Client: A glutamate, set between an aspartate and a tyrosine on a short helix, marks this site on the bulb-type lectin domain of Dictyostelium discoideum comitin.

The target is: MELLRQGEHLHSTSRSTLESKCRKYKLIMQNDGNLVLYIGSLKSQSDEYCLWSSASCGKGHGPYRLSMQEDGNLVIYDSRNSAIWASGTMGHGVRGHYSMKLRSSGQIVVYDKYKQILYSSKP

The starting minibinder, of 87 residues, is: MSREEEIARLRRQMRALERQIRRAVARSPLPAALAQHLRDVEGMRKPGSSGQSFQARELGKKHPPSPEIQSLLAQKRALKRRFIALF

The two are predicted to dock like this:
């Protein structure tokens, strides 16, 4: 699945991965608190395969979850419900059906109801 | 050369280049936040990440890295593009 819909989560302990439609890119909510975009096989999670990360490794206390929230923010929470990273898109765009997508271009994008881009991992 | 051999070669070249960048940054008079960002690119694998990249970009405009560091970073970007193209 390449899509995280409003109200859905990735958990560092289970269902931790999205995959682009082209299957080339994988996004992982890791047990170290980092959200990382890799190219290629998940068998090799070395630095060379990393295209992007949330840079939240070691923050808070595991386990972690990535939440696509109803307020439009994409947030990583630790086990104490403390936010350790966010897209910063709370209240942006038109509410109602926010989503996050791992695009086959190798981008993480947050969309509003009308598919306006609120956040992108690439400029 | 096989695709797997080229992947291994590019990985070795990128790792060697990252060591060169760390050494060059260590001997350069850069703002601490910028120096840390340039050293950390290897560790956190985040070429296009969030507001940390934005802050480092603004610091880099005011305190541009040396031509040596700029050249090494350009070489690393070129190797990374070649690496990605193998997938």
């Amino acid at each position: 699945m390449e899509l995280l819909r409003q109200g859905e989560h990735l958990h560092s302990t289970s269902r931790s991965t999205l995959e682009s439609k082209c299957r080339k890119y994988k996004l992982i909510m890791q047990n170290d608190g980092n959200l990382v975009l890799y190219i290629g096989s998940l068998k090799s999670q070395s630095d060379e395969y990393c295209l992007w990360s949330s840079a939240s490794c070691g923050k808070g206390h595991g386990p972690y979850r990535l939440s696509m929230q109803e307020d439009g923010n994409l947030v990583i929470y630790d086990s104490r419900n403390s936010a350790i990273w966010a897209s910063g898109t709370m209240g942006h765009g038109v509410r109602g059906h926010y989503s996050m997508k791992l695009r086959s271009s190798g981008q993480i994008v947050v969309y509003d109801k009308y598919k306006q881009i609120l956040y992108s991992s690439k400029p | 050369m096989s695709r797997e051999e080229e992947i291994a070669r590019l990985r070795r070249q990128m790792r060697a280049l990252e060591r060169q960048i760390r050494r060059a940054v260590a001997r350069s008079p850069l703002p601490a936040a910028l120096a840390q960002h340039l050293r950390d690119v290897e560790g956190m694998r985040k070429p296009g990440s969030s507001g940390q990249s934005f802050q480092a970009r603004e610091l880099g405009k005011k305190h541009p890295p040396s031509p040596e560091i700029q050249s090494l970073l350009a070489q690393k970007r070129a190797l990374k593009r070649r690496f990605i193209a193998l997938f």

Consultant: All structures and binding effects here come from computation, not measurement. Each step mutates the reference, meaning the best binder so far. Initially that is the starting design, which has no reliable predicted pose.

Client: Is I84->L, in helix 4, a gain or a loss for binding?

Consultant: Seemingly neither; the prediction is equally poor. Reshaping this hydrophobic side chain leaves the binder without a settled position.

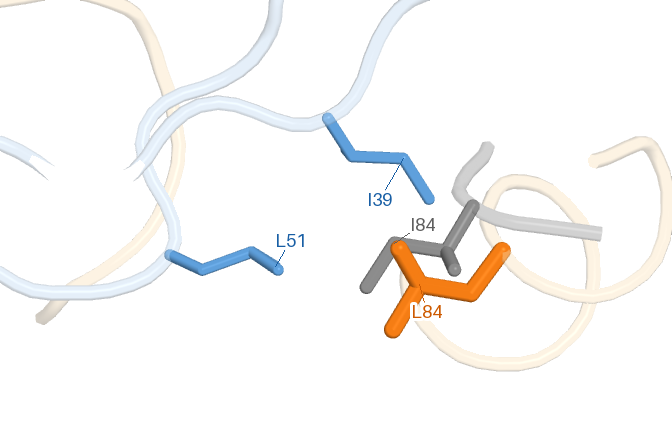
I84->L near target I39 and L51, with the old side chain gray, the new one orange and target residues blue. The close-ups each come from a single predicted structure, whose polar contacts are dashed; the description keeps to bonds found in a majority of the models.

Client: Your verdict on S50->F, in a loop: tighter, looser or the same?

Consultant: The same, as modelled. With an aromatic ring replacing the small hydroxyl group, the docking remains uncertain.

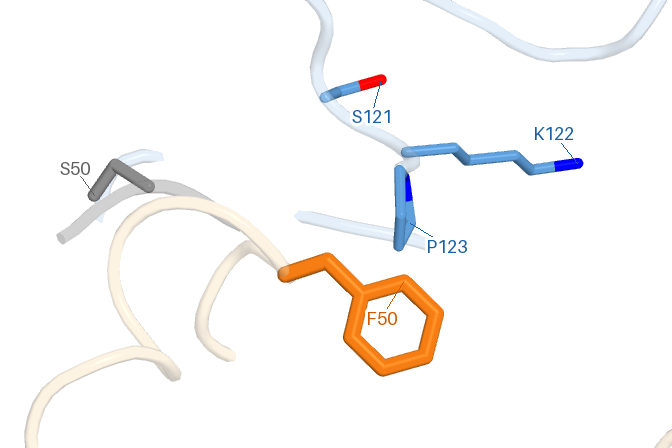
S50->F near target S121, K122 and P123, with the old binder overlaid on the new pose.

Client: Any binding penalty from S49->Y, next door?

Consultant: None predicted, and no bonus either. Tyrosine offers more surface for packing, yet no convincing pose emerges.

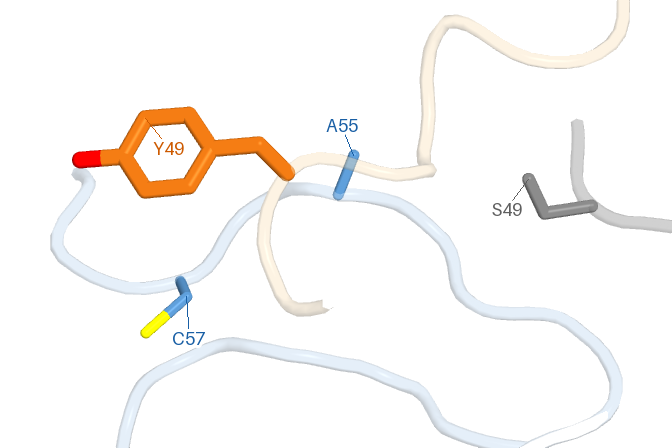
S49->Y near target A55 and C57, with the old binder overlaid.

Client: Is R45->F, in that loop too, an improvement over the reference?

Consultant: No, it is predicted to do just as poorly. Trading positive charge for a hydrophobic ring yields no dependable contacts.

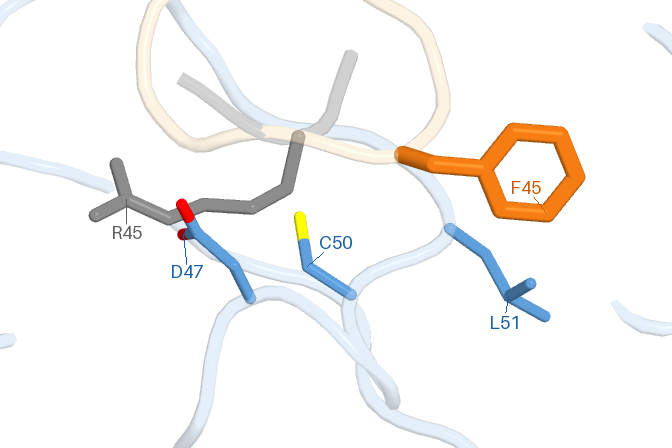
R45->F near target D47, C50 and L51.

Client: True or false: E18->K, in helix 1, costs some binding.

Consultant: False; it gains predicted binding and becomes the reference. The binder now has a defined pose, with K18 forming salt bridges to target D47 and E48. Presumably this acidic pair repels glutamate and welcomes lysine.

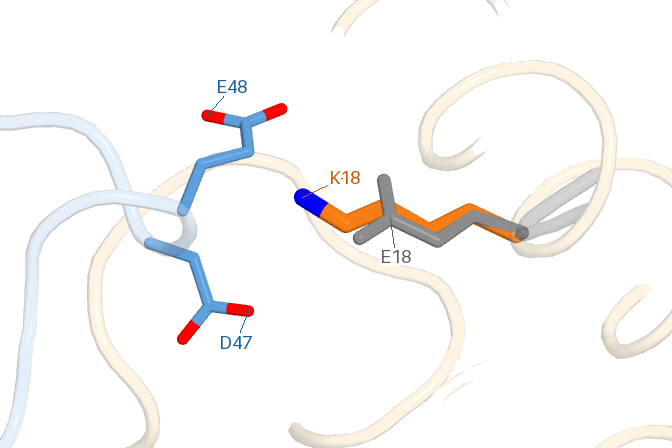
E18->K near target D47 and E48, with the old binder overlaid.

Client: Would you call the loop mutation G48->H a gain or a loss?

Consultant: A wash, by the prediction, so glycine stays. It only grazes target N34 and S53, whereas histidine makes backbone hydrogen bonds with target S53 and A55 and rests against C57. Binder S50 also engages target L51 and W52. Extra contacts need not make a better design.

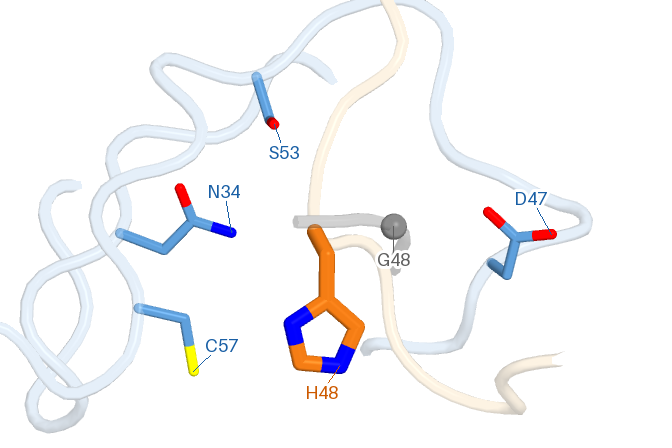
G48->H among target N34, D47, S53 and C57.

Client: Tighter, looser or the same with R11->L and M14->Y in helix 1, plus P47->Y in the loop?

Consultant: Looser, as computed. Leucine still lies against target E48 and Y49 but lacks arginine's salt bridge to E48 and hydrogen bond to S46. Binder Y14 skims E48 where methionine packs, and Y47 abandons proline's contacts with target S46, D47 and C50. In the shifted pose, binder R15 bridges to E48 in place of K18. No single mutation can be blamed.

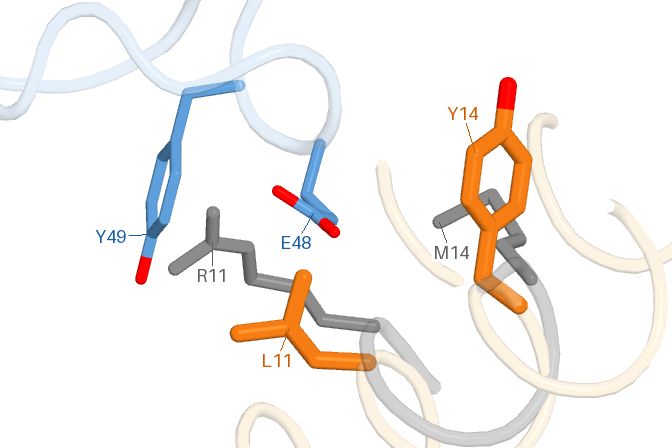
R11->L and M14->Y near target E48 and Y49, with the old binder overlaid.

Client: Any penalty from M14->R, together with Q52->S in the loop and K76->Y in helix 4?

Consultant: Yes, a large predicted penalty, and no reliable pose survives. In the reference, M14 sits against target E48, K76 brushes target D47, and Q52 has no lasting contact. Adding arginine near an acid evidently guarantees nothing, though the three effects are inseparable.

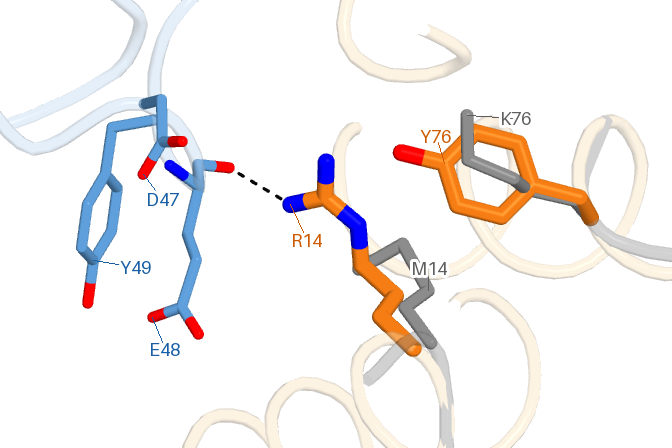
M14->R and K76->Y near target D47, E48 and Y49, with the old binder overlaid.

Client: Does R11->E, with the loop mutations G43->A and S49->Q, improve on the reference?

Consultant: Yes, a predicted improvement, and all three carry forward. The pose shifts, and E11 exchanges arginine's bonds with target S46 and E48 for a hydrogen bond to Y49, while keeping the packing. Binder A43 now grazes target D47, Q49 loses serine's faint touch on target A55, and binder F83 leaves E48. The new bond may offset the like charges of E11 and target E48, but no mutation is isolated here.

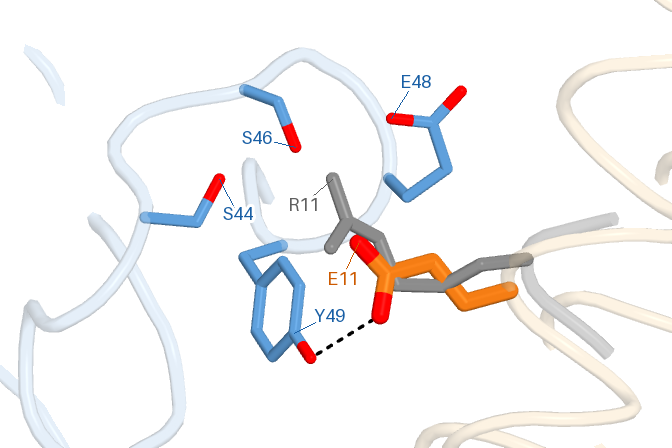
R11->E near target S44, S46, E48 and Y49.

Client: True or false: combining E11->R, K18->V and I84->L costs binding.

Consultant: True; predicted binding falls sharply and the pose becomes uncertain. The reference has E11 bonded to target Y49, K18 bridging target D47 and E48, and I84 against target L51. Valine cannot form salt bridges, making it a plausible but unproven culprit.

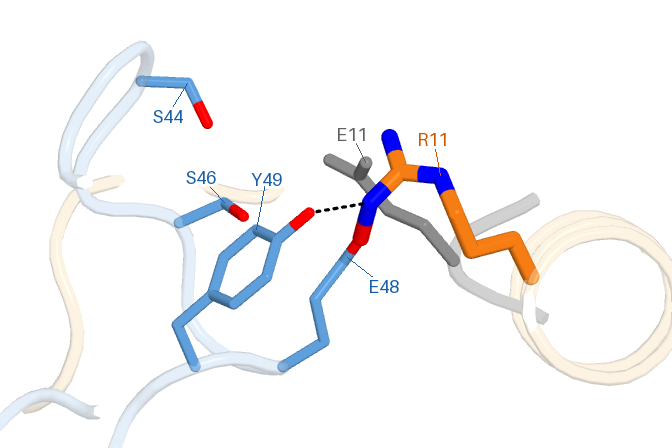
E11->R beside target S44, S46, E48 and Y49.

Client: Is D40->Q, in helix 2, a gain or a loss?

Consultant: A predicted loss. Neither residue steadily touches the target. The binder shifts, its R45 reaching target D32 and S53 and its P47 reaching A55, but these contacts do not explain the decline.

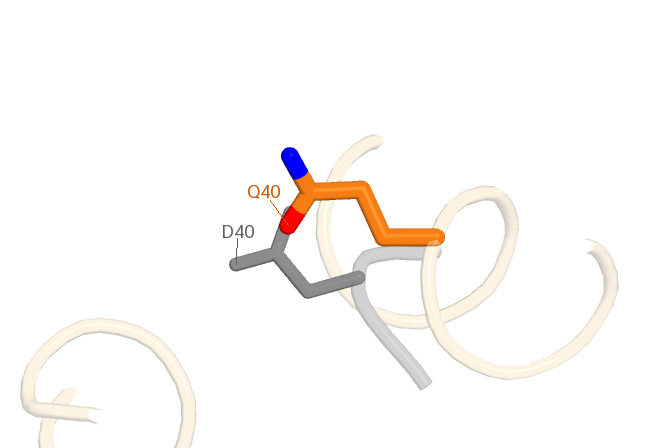
D40->Q, with no target residue close enough to draw.

Client: What is the verdict on R15->Y, in helix 1?

Consultant: Looser binding is expected. Arginine lies along target E48 and forms a salt bridge with it; tyrosine hardly reaches it, and the pose moves. Losing the charge pairing is the likely cause.

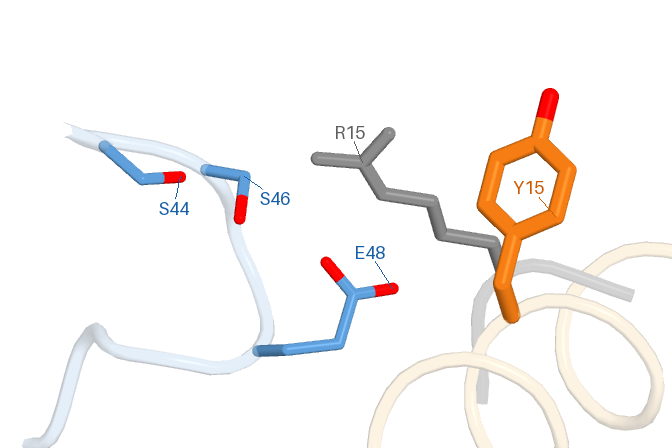
R15->Y near target S44, S46 and E48.

Client: Any penalty from E11->Y?

Consultant: Yes, a modelled penalty. Tyrosine removes the like charge and still packs against target E48 and Y49, but loses the hydrogen bond to Y49, suggesting that bond matters. The shifted pose also costs binder R15 its packing on E48, while adding loop contacts with target D47 and D32.

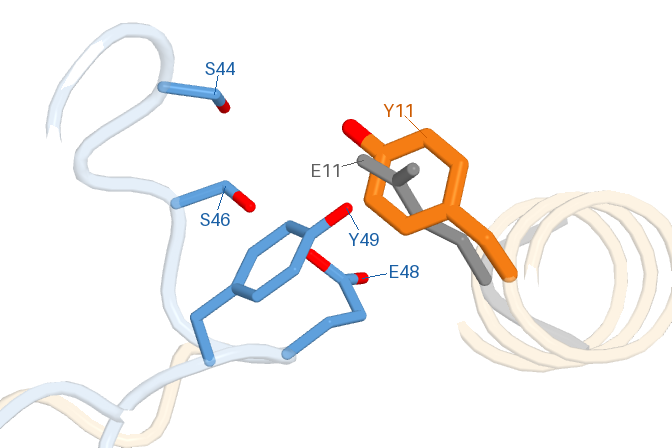
E11->Y near target S44, S46, E48 and Y49.

Client: Is P47->T an improvement?

Consultant: No, a predicted step backward. Proline lightly touches target S53 and A55, while threonine brushes Q45. The pose changes, and binder G48 gains backbone bonds to target Y38 and Q45. Perhaps proline's rigidity helps, but the contacts give no clear reason.

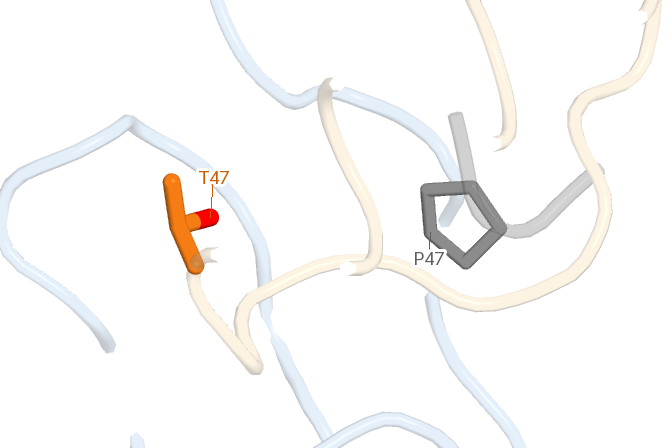
P47->T with the old binder overlaid and no target residue within drawing range.

Client: True or false: K18->R costs binding.

Consultant: True, predicted binding drops. Arginine keeps the salt bridge to target E48 but misses D47, and binder F87 loses a backbone bond to target K24. Charge alone seems insufficient; lysine's compact tip may fit the acidic pair better.

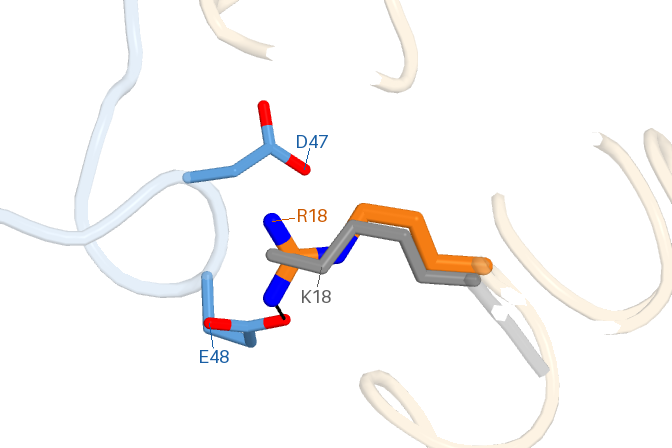
K18->R near target D47 and E48.

Client: Gain or loss from I7->K in helix 1, with R45->G and P47->L?

Consultant: Seemingly neither; predicted binding is similar, so the reference stands. K7 loses isoleucine's slight contact with target Y49, while G45 skims the surface around target D47, which arginine does not steadily touch. As the pose shifts, L47 turns proline's light contacts into a backbone bond to target S53 and packing on A55, and binder K46 bridges to D47, all without net benefit.

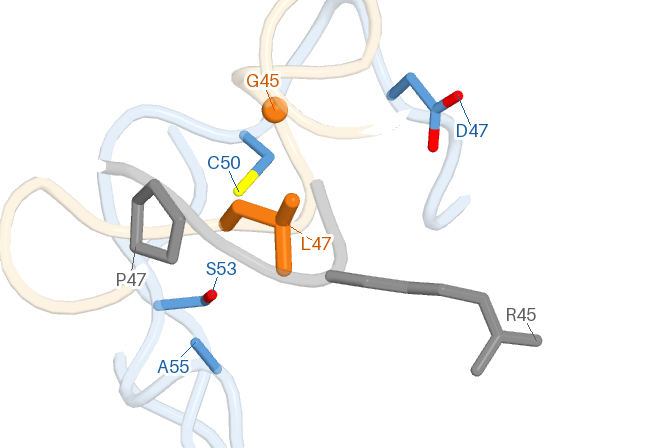
P47->L and R45->G near target D47, C50, S53 and A55, with the old binder overlaid.

Client: Tighter, looser or the same with E11->R, R45->E and Q49->P?

Consultant: Looser, in the prediction. R11 regains its bonds with target S46 and E48 but gives up the one to Y49. Two previously idle positions engage, E45 through a backbone bond with target D47 and P49 against target C57. The pose shifts and binder F87 loses its bond to target K24, so the cause remains ambiguous.

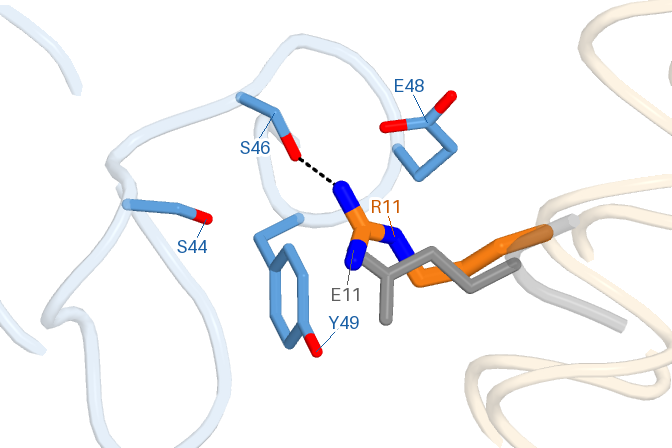
E11->R alongside target S44, S46, E48 and Y49.

Client: Any penalty from S50->A?

Consultant: None; it brings a slight predicted bonus and is kept. Serine has no steady contact, and alanine merely brushes target A55. The benefit may be indirect, since binder R45 gains a backbone bond with target D47, and binder P47 settles against target V36 and D47.

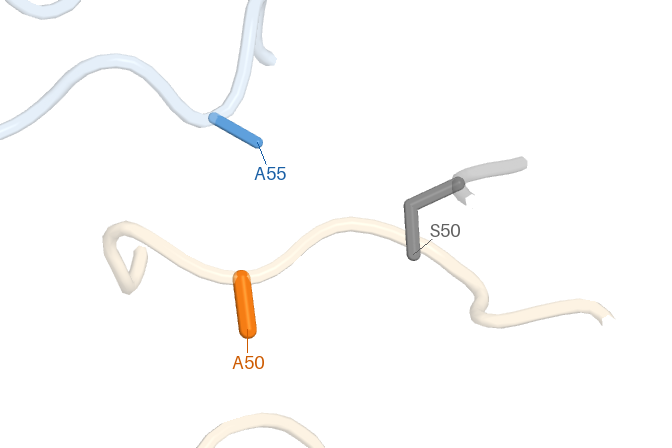
S50->A near target A55, with the old binder overlaid.

Client: Which design comes out best overall?

Consultant: The one carrying R11->E, E18->K, G43->A, S49->Q and S50->A. It is predicted to bind far better than the start, with moderate confidence in its interface.

Its sequence is: MSREEEIARLERQMRALKRQIRRAVARSPLPAALAQHLRDVEAMRKPGQAGQSFQARELGKKHPPSPEIQSLLAQKRALKRRFIALF

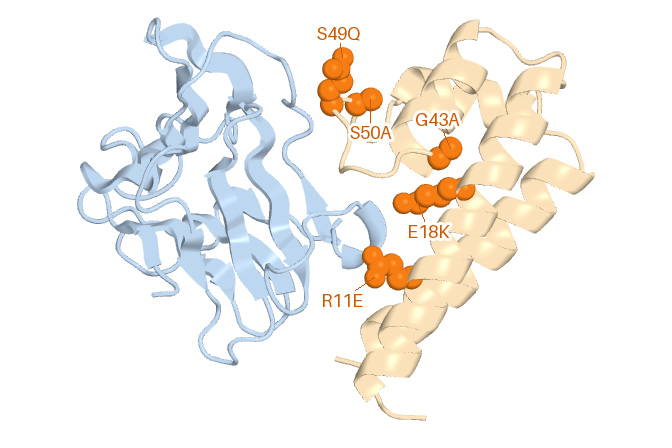
The final complex, with the target pale blue, the binder pale orange and side chains that differ from the start as orange spheres.

Client: So what does this target want from a binder?

Consultant: The predictions favor a helix facing target D47, E48 and Y49. On the binder, that means lysine at 18 to bridge both acids, arginine at 15 to pair with E48, and glutamate at 11 to hydrogen-bond to Y49, with M14 packing alongside.

Binder K80 bonds to the target backbone, while hydrophobic F83, I84 and F87 cover target Y49, L51 and I39, though these preferences are little explored. In the binder's loop, the predictions favor proline at 47, against target V36 through C50, and, slightly, alanine at 50.

They argue against replacing K18, even with arginine, against tyrosine at 11 or 15, and against glutamine at 40. Extra loop contacts alone are no assurance of better predicted binding.